# Interface edits in a minibinder against bacterial acyl carrier protein

The binder covers a mostly helical surface of a bacterial acyl carrier protein, where exposed hydrophobic side chains and a serine lie among aspartates and glutamates. All structures and binding outcomes here are computed, and experiments might show otherwise.

Target sequence: MSNVVSTEILEKVKTIVSGHLGKPVEEIKQESSITGDLGADSLDIVELIMALEQEFHCEIPDEAAETLKTIQDVVLYVQNKVPAATSEKTAH

Starting binder sequence: SLEEYYERRAQEYKARVLELQQHFQYYLGDYFPGMSNLTILAFTVISIRRSVARFRRFARSMGPGASRLLLNLFDDYLNYREYARLRDLARQ

Computed backbone of the complex, before any changes:
Amino acid sequence: MSNVVSTEILEKVKTIVSGHLGKPVEEIKQESSITGDLGADSLDIVELIMALEQEFHCEIPDEAAETLKTIQDVVLYVQNKVPAATSEKTAH
Amino acid sequence: SLEEYYERRAQEYKARVLELQQHFQYYLGDYFPGMSNLTILAFTVISIRRSVARFRRFARSMGPGASRLLLNLFDDYLNYREYARLRDLARQ
């Protein structure tokens, strides 16, 4: 069974990471290591996790955050935690 | 450039935050038993962003060493955020 990465979530994650770490979006790939390739320190990680929780309305506890090594890891985690990657339905 | 100046200042204050984090177990370990330095950093950053006034009261209620550490962390973190904000404005 293959993991299918949502293009919409991937682009949102890359944008958040780009703004937070000061890396051009073009330099950020699915396989990029957040600490190794992108140079994030512990404060960057804390703030990045908070930004992701806010954008995607999900919780990323510290135990989970420590397992998320790459951009792809983040995208797959978020995509499994969010309601469909659309706005909430407010019709009722 | 102004962007480079703000980036340098932001990095200086980030380094101060990370240095204070090296002392978390010594000053805060008894107040946060079993918590890693990453988890303590996450707690404090989240608390500061929720309410500056409440965090300051919390910090002042602790013993002298812990209080000084948390108040220094508070100051350095807020300076980091301000220079990062100014850097981002200068990029626009």

In the starting model of this 92-residue minibinder, helix 2 lies across target V46 and M50 and reaches target D62 and E66. Helix 1 meets target D41, S42 and D44, while helix 4 covers target L43 and E47. Each trial edits the incumbent, the best design so far. Residues belong to the binder unless marked as the target's.

## Trial 1: L41->H

The L41->H mutant is predicted to be strongly affinity-reducing. In the incumbent, L41 on helix 2 rests against target S42, L43 and V46, whereas the variant cannot be placed reliably on the target. A polar imidazole probably suits this largely hydrophobic spot poorly. L41 stays.

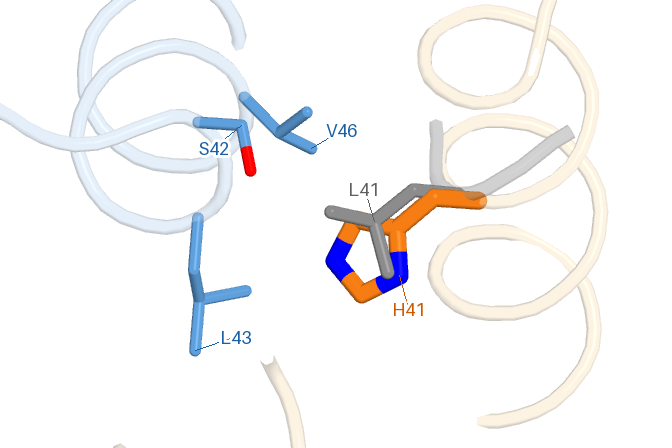
L41->H, laid onto the incumbent's pose, with the old side chain gray, the new one orange and target S42, L43 and V46 blue. The close-ups each come from a single predicted structure, whose polar contacts are dashed; only those that persist from model to model count as bonds in the text.

## Trial 2: Y77->F

With Y77->F, predicted binding deteriorates versus the incumbent. Y77 on helix 4 touches target L43 and E47 and hydrogen-bonds to the latter, while phenylalanine retains only the leucine contact. A wholly nonpolar ring may be an unfavorable neighbor for the carboxylate. The edit is dropped.

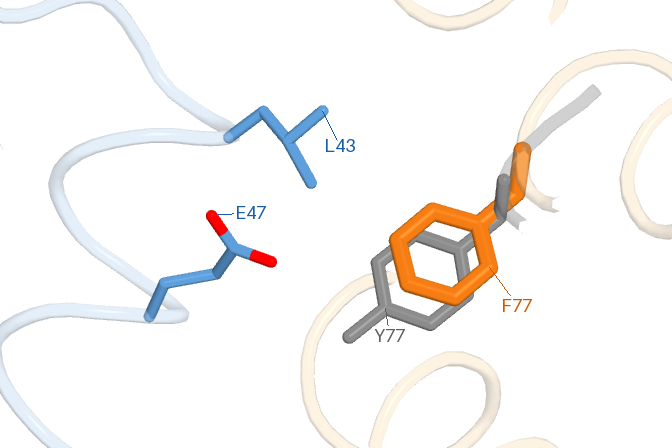
Y77->F beside target L43 and E47.

## Trial 3: L20->A and T39->A

The variant with L20->A and T39->A is predicted to bind the target better and becomes the incumbent. Position 20 on helix 1 has no lasting target contact in either form. On helix 2, A39 gives up threonine's hydrogen bond to target D62 but still touches that residue. Nearby, S36 gains a hydrogen bond to target E66, and L38 meets target I45. The smaller side chain may let helix 2 settle better, although neither edit is tested alone.

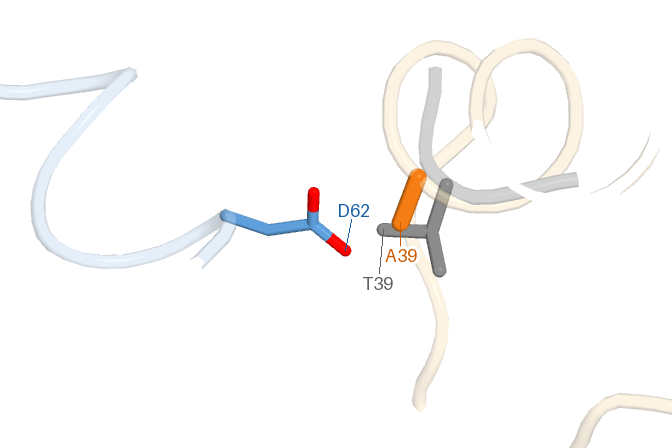
T39->A beside target D62.

## Trial 4: I46->K

I46->K is classed as strongly affinity-enhancing in the prediction. Like isoleucine, lysine at this helix 2 position lies against target M50, and it adds a salt bridge to target E53. Its hydrocarbon stem and charged tip appear well matched to the boundary between hydrophobic and acidic surface. K46 is carried forward.

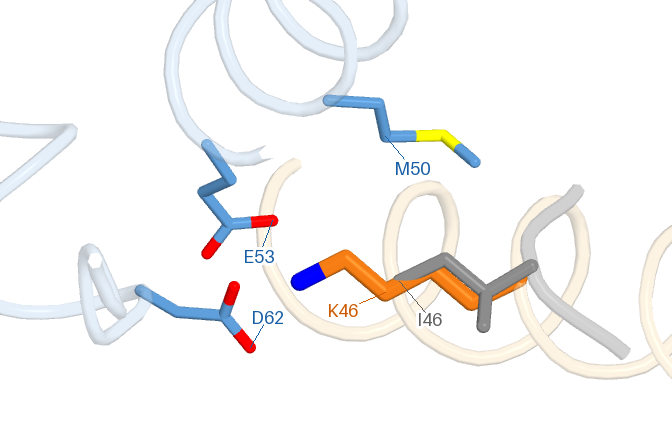
I46->K with target M50, E53 and D62.

## Trial 5: L38->R and K46->R

With L38->R and K46->R, modelled binding holds steady. On helix 2, R38 keeps leucine's contact with target I45 but loses target S42. R46 reproduces lysine's contact with target M50 and its salt bridge to target E53, suggesting that either positive side chain can serve there. The incumbent is unchanged.

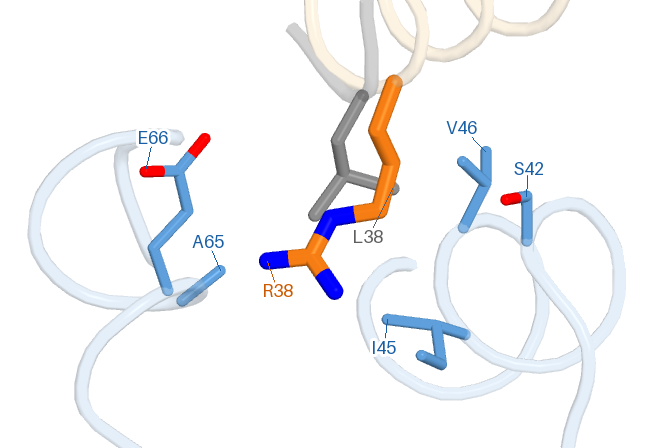
L38->R among target S42, I45, V46, A65 and E66.

## Trial 6: A39->N and L41->W

The variant with A39->N and L41->W is expected to bind far worse and is set aside. N39 only grazes target D62 and E66. W41 hydrogen-bonds to the backbone of target S42 but loses target V46, and L38 leaves target S42 and I45. Despite some new contacts elsewhere, the bulky indole may unseat helix 2, though the asparagine could also contribute.

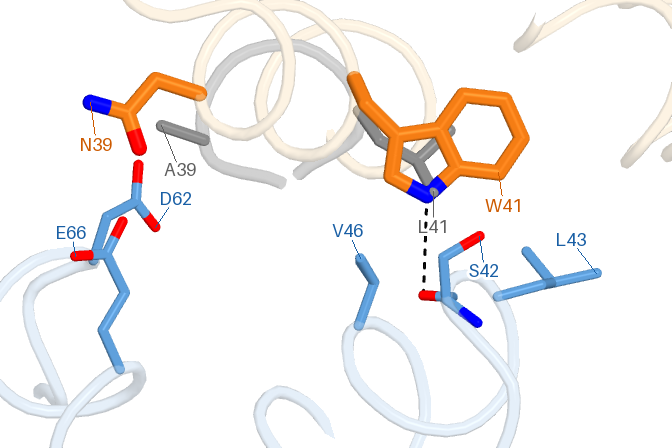
L41->W and A39->N with target S42, L43, V46, D62 and E66.

## Trial 7: A42->Y

The A42->Y mutant is computed to be affinity-neutral. A42 on helix 2 touches only target V46. Tyrosine extends to target I49, M50 and D62 and hydrogen-bonds to target E53 and the backbone of target I60. These added contacts do not explain the unchanged outcome, although the cost of burying polar groups might offset them. A42 stays.

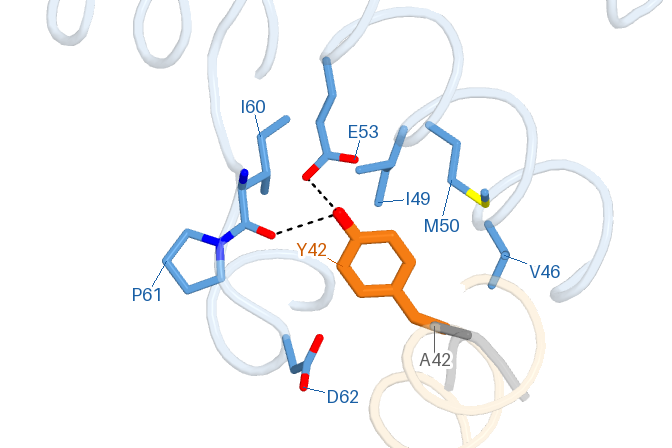
A42->Y among target V46, I49, M50, E53, I60 and D62.

## Trial 8: L38->H and K46->D

With L38->H and K46->D, predicted binding deteriorates sharply. H38 still touches target I45 and hydrogen-bonds to target S42. D46 stays against target M50 but has no salt bridge to target E53, and the hydrogen bond from S36 to target E66 also disappears. Repulsion between carboxylates is a likely cause, though the histidine's share is unresolved. Neither edit is kept.

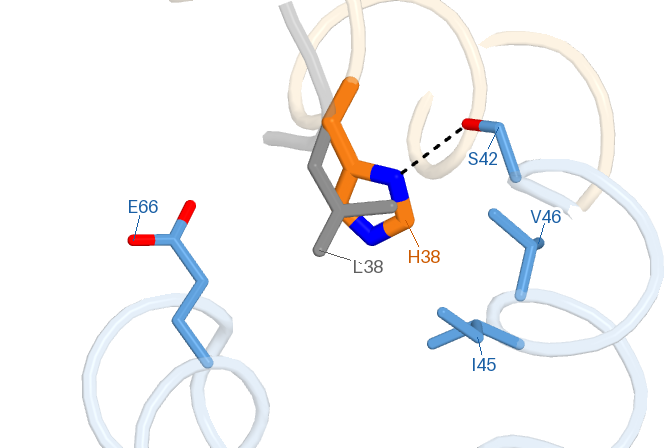
L38->H with target S42, I45, V46 and E66.

## Trial 9: Q25->I and A42->F

The variant with Q25->I and A42->F is predicted to bind worse, so the incumbent stands. Position 25 on helix 1 makes no persistent target contact before or after. F42 reaches beyond target V46 to target I49, D62 and A65, but L38, A39 and L41 lose their respective contacts with target I45, D62 and L43. The ring may displace its neighbors, although an effect of I25 cannot be excluded.

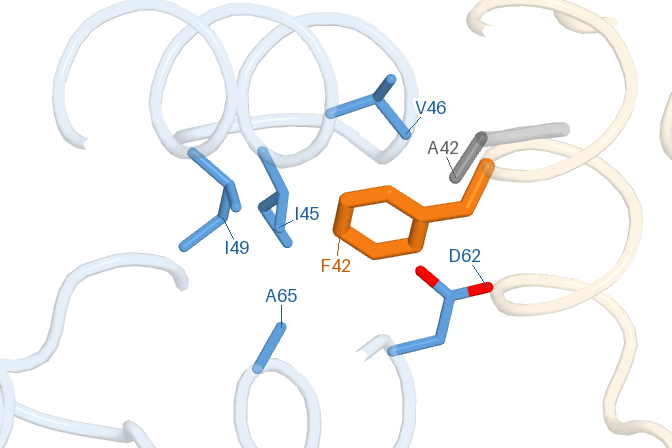
A42->F among target I45, V46, I49, D62 and A65.

## Trial 10: L38->S

The prediction classes L38->S as affinity-reducing. Leucine lies against target S42 and I45, whereas serine makes no sustained contact. S36 also loses its hydrogen bond to target E66, and A39 leaves target D62. Serine is probably too short to support this end of helix 2. L38 is retained.

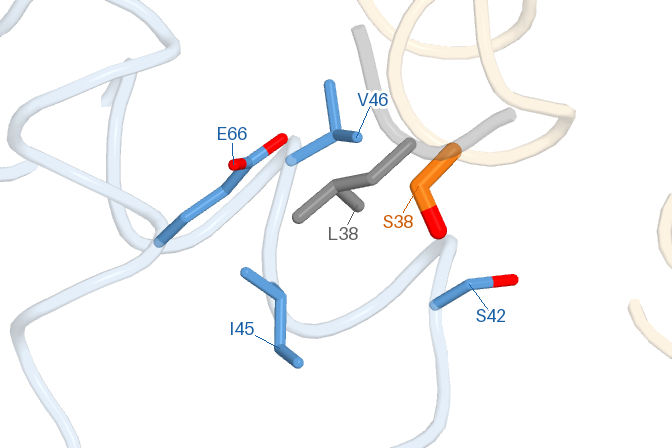
L38->S with target S42, I45, V46 and E66.

## Trial 11: K14->F and K46->R

With K14->F and K46->R, computed binding falls far below the incumbent's. F14 on helix 1 touches target D41, L43 and D44 but cannot replace lysine's salt bridges to the aspartates. R46 preserves the interactions with target M50 and E53 and is tolerated in trial 5, so the lost charge at position 14 is the likelier cause. Both edits are dropped.

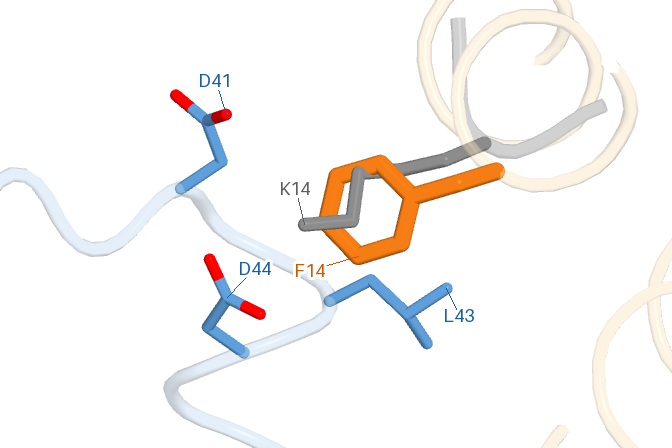
K14->F beside target D41, L43 and D44.

## Trial 12: V17->W

The V17->W variant is expected to bind the target far worse. Both side chains touch target L43 from helix 1. With tryptophan present, K14 also meets that leucine, but L41 loses it and L38 loses target I45. The large ring plausibly crowds the interface and shifts helix 2. V17 stays.

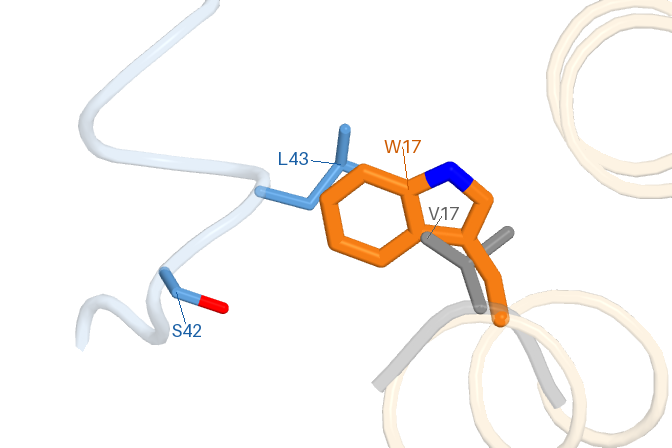
V17->W beside target S42 and L43.

## Trial 13: R9->K and F74->M

The mutant carrying R9->K and F74->M is predicted to be affinity-neutral. Neither position 9 on helix 1 nor position 74 on helix 4 engages the target consistently, before or after. The edits conserve positive charge and hydrophobic character, respectively, which fits the lack of change. Neither is adopted in this trial.

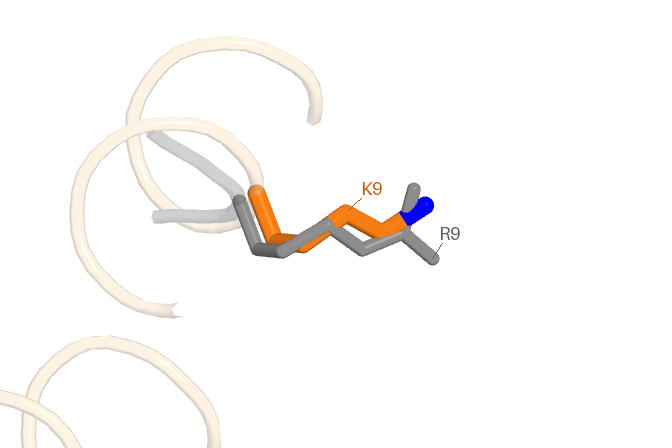
R9->K, with no target residue close enough to be drawn.

## Trial 14: L18->R and L41->N

With L18->R and L41->N, modelled binding deteriorates severely, and the incumbent stands. L18 on helix 1 normally touches target D41, and L41 covers target S42, L43 and V46. The variant has no dependable bound arrangement. The parallel with L41->H suggests that polarity at position 41 is poorly tolerated, but R18 may add to the loss.

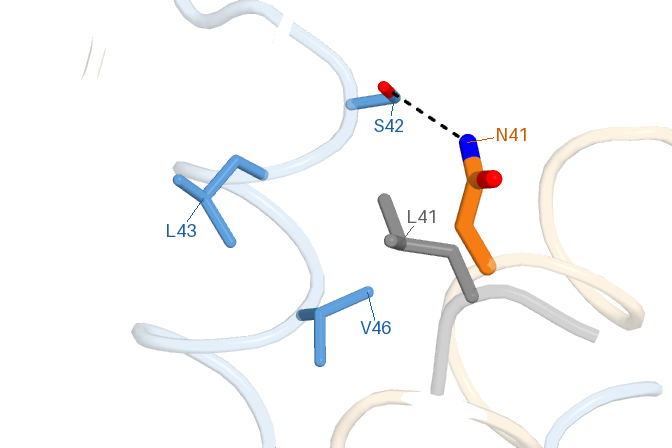
L41->N with target S42, L43 and V46.

## Trial 15: Y77->R and Y80->W

The variant with Y77->R and Y80->W is predicted to bind far worse and is discarded. Both helix 4 tyrosines rest on target L43. R77 leaves it and trades a hydrogen bond to target E47 for a salt bridge, while W80 touches both target residues. K14 also loses its packing against target D41. The new charge pair apparently cannot offset the altered fit, and the edits' shares are unknown.

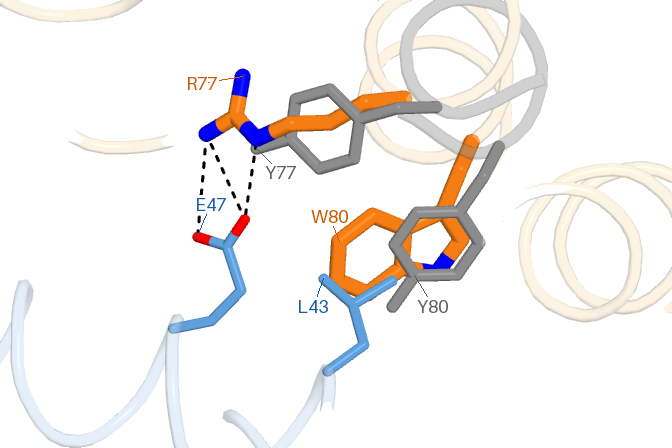
Y80->W and Y77->R beside target L43 and E47.

## Trial 16: A39->L and A42->I

Together, A39->L and A42->I are computed to be affinity-neutral. Both keep the alanines' contacts, with L39 adding target E63 and I42 adding target D62. K46 gains a hydrogen bond to the backbone of target I60, while L41 loses target L43. Extra hydrocarbon probably offers little against acidic residues. The alanines remain.

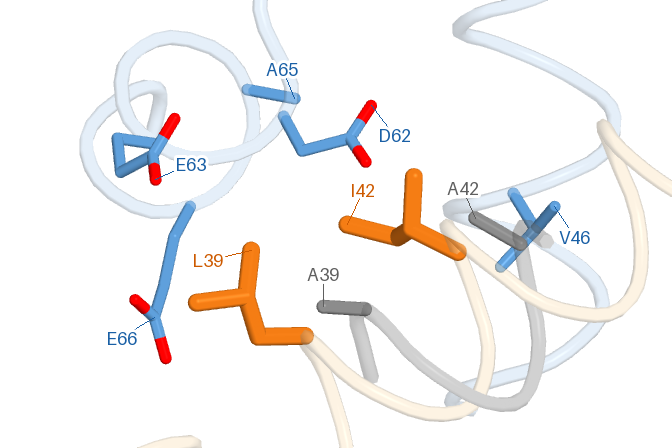
A39->L and A42->I with target V46, D62, E63, A65 and E66.

## Trial 17: Y77->Q

With Y77->Q, predicted binding holds steady versus the incumbent. Glutamine maintains neither the contact with target L43 nor the hydrogen bond to target E47, so loss of that bond alone cannot explain the result for Y77->F. A neutral polar group may be easier to accommodate near the carboxylate, but the contacts do not settle this. Y77 stays.

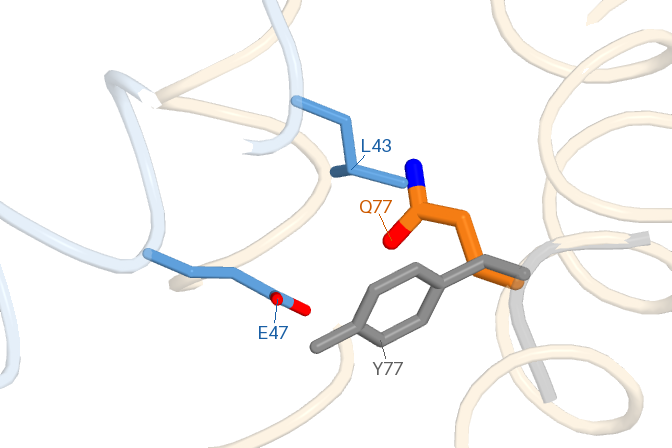
Y77->Q beside target L43 and E47.

## Trial 18: V17->F and A39->P

The variant with V17->F and A39->P is expected to bind far worse. F17 still touches target L43, and P39 still touches target D62. However, L18 leaves target D41, and both Q21 and L38 lose target S42. Aromatic bulk at position 17 may crowd the site, as inferred for tryptophan, and proline may distort helix 2. Neither edit is kept.

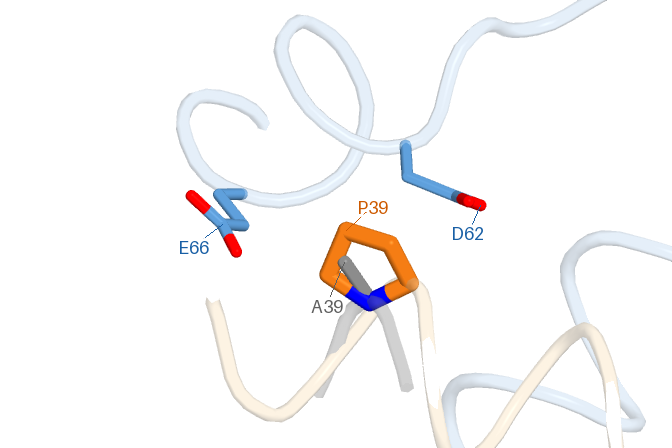
A39->P beside target D62 and E66.

## Trial 19: Q21->E and F74->M

The mutant carrying Q21->E and F74->M is predicted to be affinity-enhancing and becomes the incumbent. E21 on helix 1 keeps glutamine's hydrogen bond to target S42, while position 74 still has no regular target contact. K14, L18 and L38 gain contacts with target L43, S42 and A65, respectively, and L41 loses target L43. Since F74->M belongs to a neutral pair in trial 13, E21 is the likelier contributor, perhaps because a carboxylate is a stronger hydrogen-bond acceptor, but it is not tested alone.

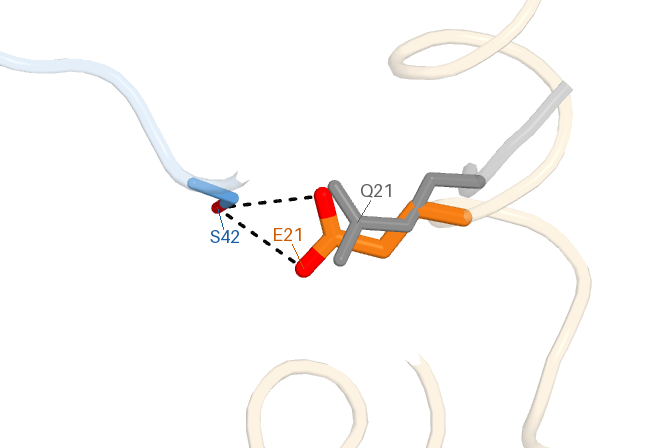
Q21->E beside target S42.

## The final design: L20->A, Q21->E, T39->A, I46->K and F74->M

The best design overall is the incumbent from trial 19. It is predicted to bind far better than the start, and its interface is modelled with confidence.

Final binder sequence: SLEEYYERRAQEYKARVLEAEQHFQYYLGDYFPGMSNLAILAFTVKSIRRSVARFRRFARSMGPGASRLLLNLMDDYLNYREYARLRDLARQ

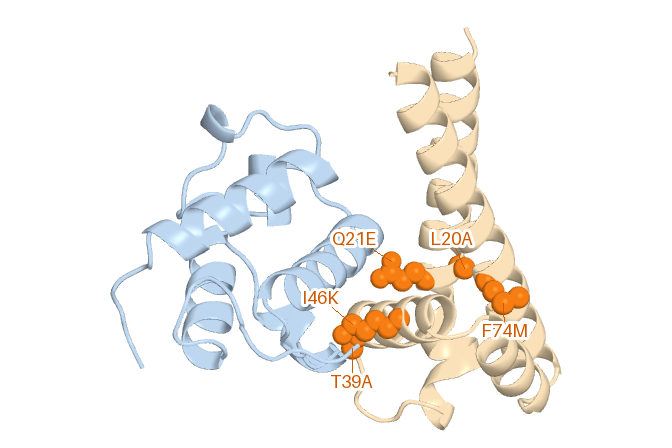
The final complex, with the target pale blue, the binder pale orange and the side chains that differ from the start as orange spheres.

## What the predictions favor against this target

The predictions favor a center of modestly sized hydrophobic side chains, with L41, A42 and V45 over target V46. Position 38 appears to need enough length to reach target I45. Around target L43, the favored arrangement has a compact V17 and tyrosines at positions 77 and 80, although glutamine is tolerated at 77. Alanine suffices at positions 39 and 42, where no variant with larger side chains improves predicted binding.

At the acidic edges, the predictions favor long, positive side chains. K14 pairs with target D41 and D44, and in the final model K46 pairs with target E53 and D62 while lying against target M50. Position 21 supplies a hydrogen bond to target S42, with glutamate in the best design.

The clearest changes to avoid are histidine at position 41, tryptophan at 17, serine at 38 and phenylalanine at 77. With less certainty, paired edits also argue against asparagine or tryptophan at 41, an acid at 46, loss of charge at 14, proline at 39, and replacing the helix 4 tyrosines with arginine and tryptophan.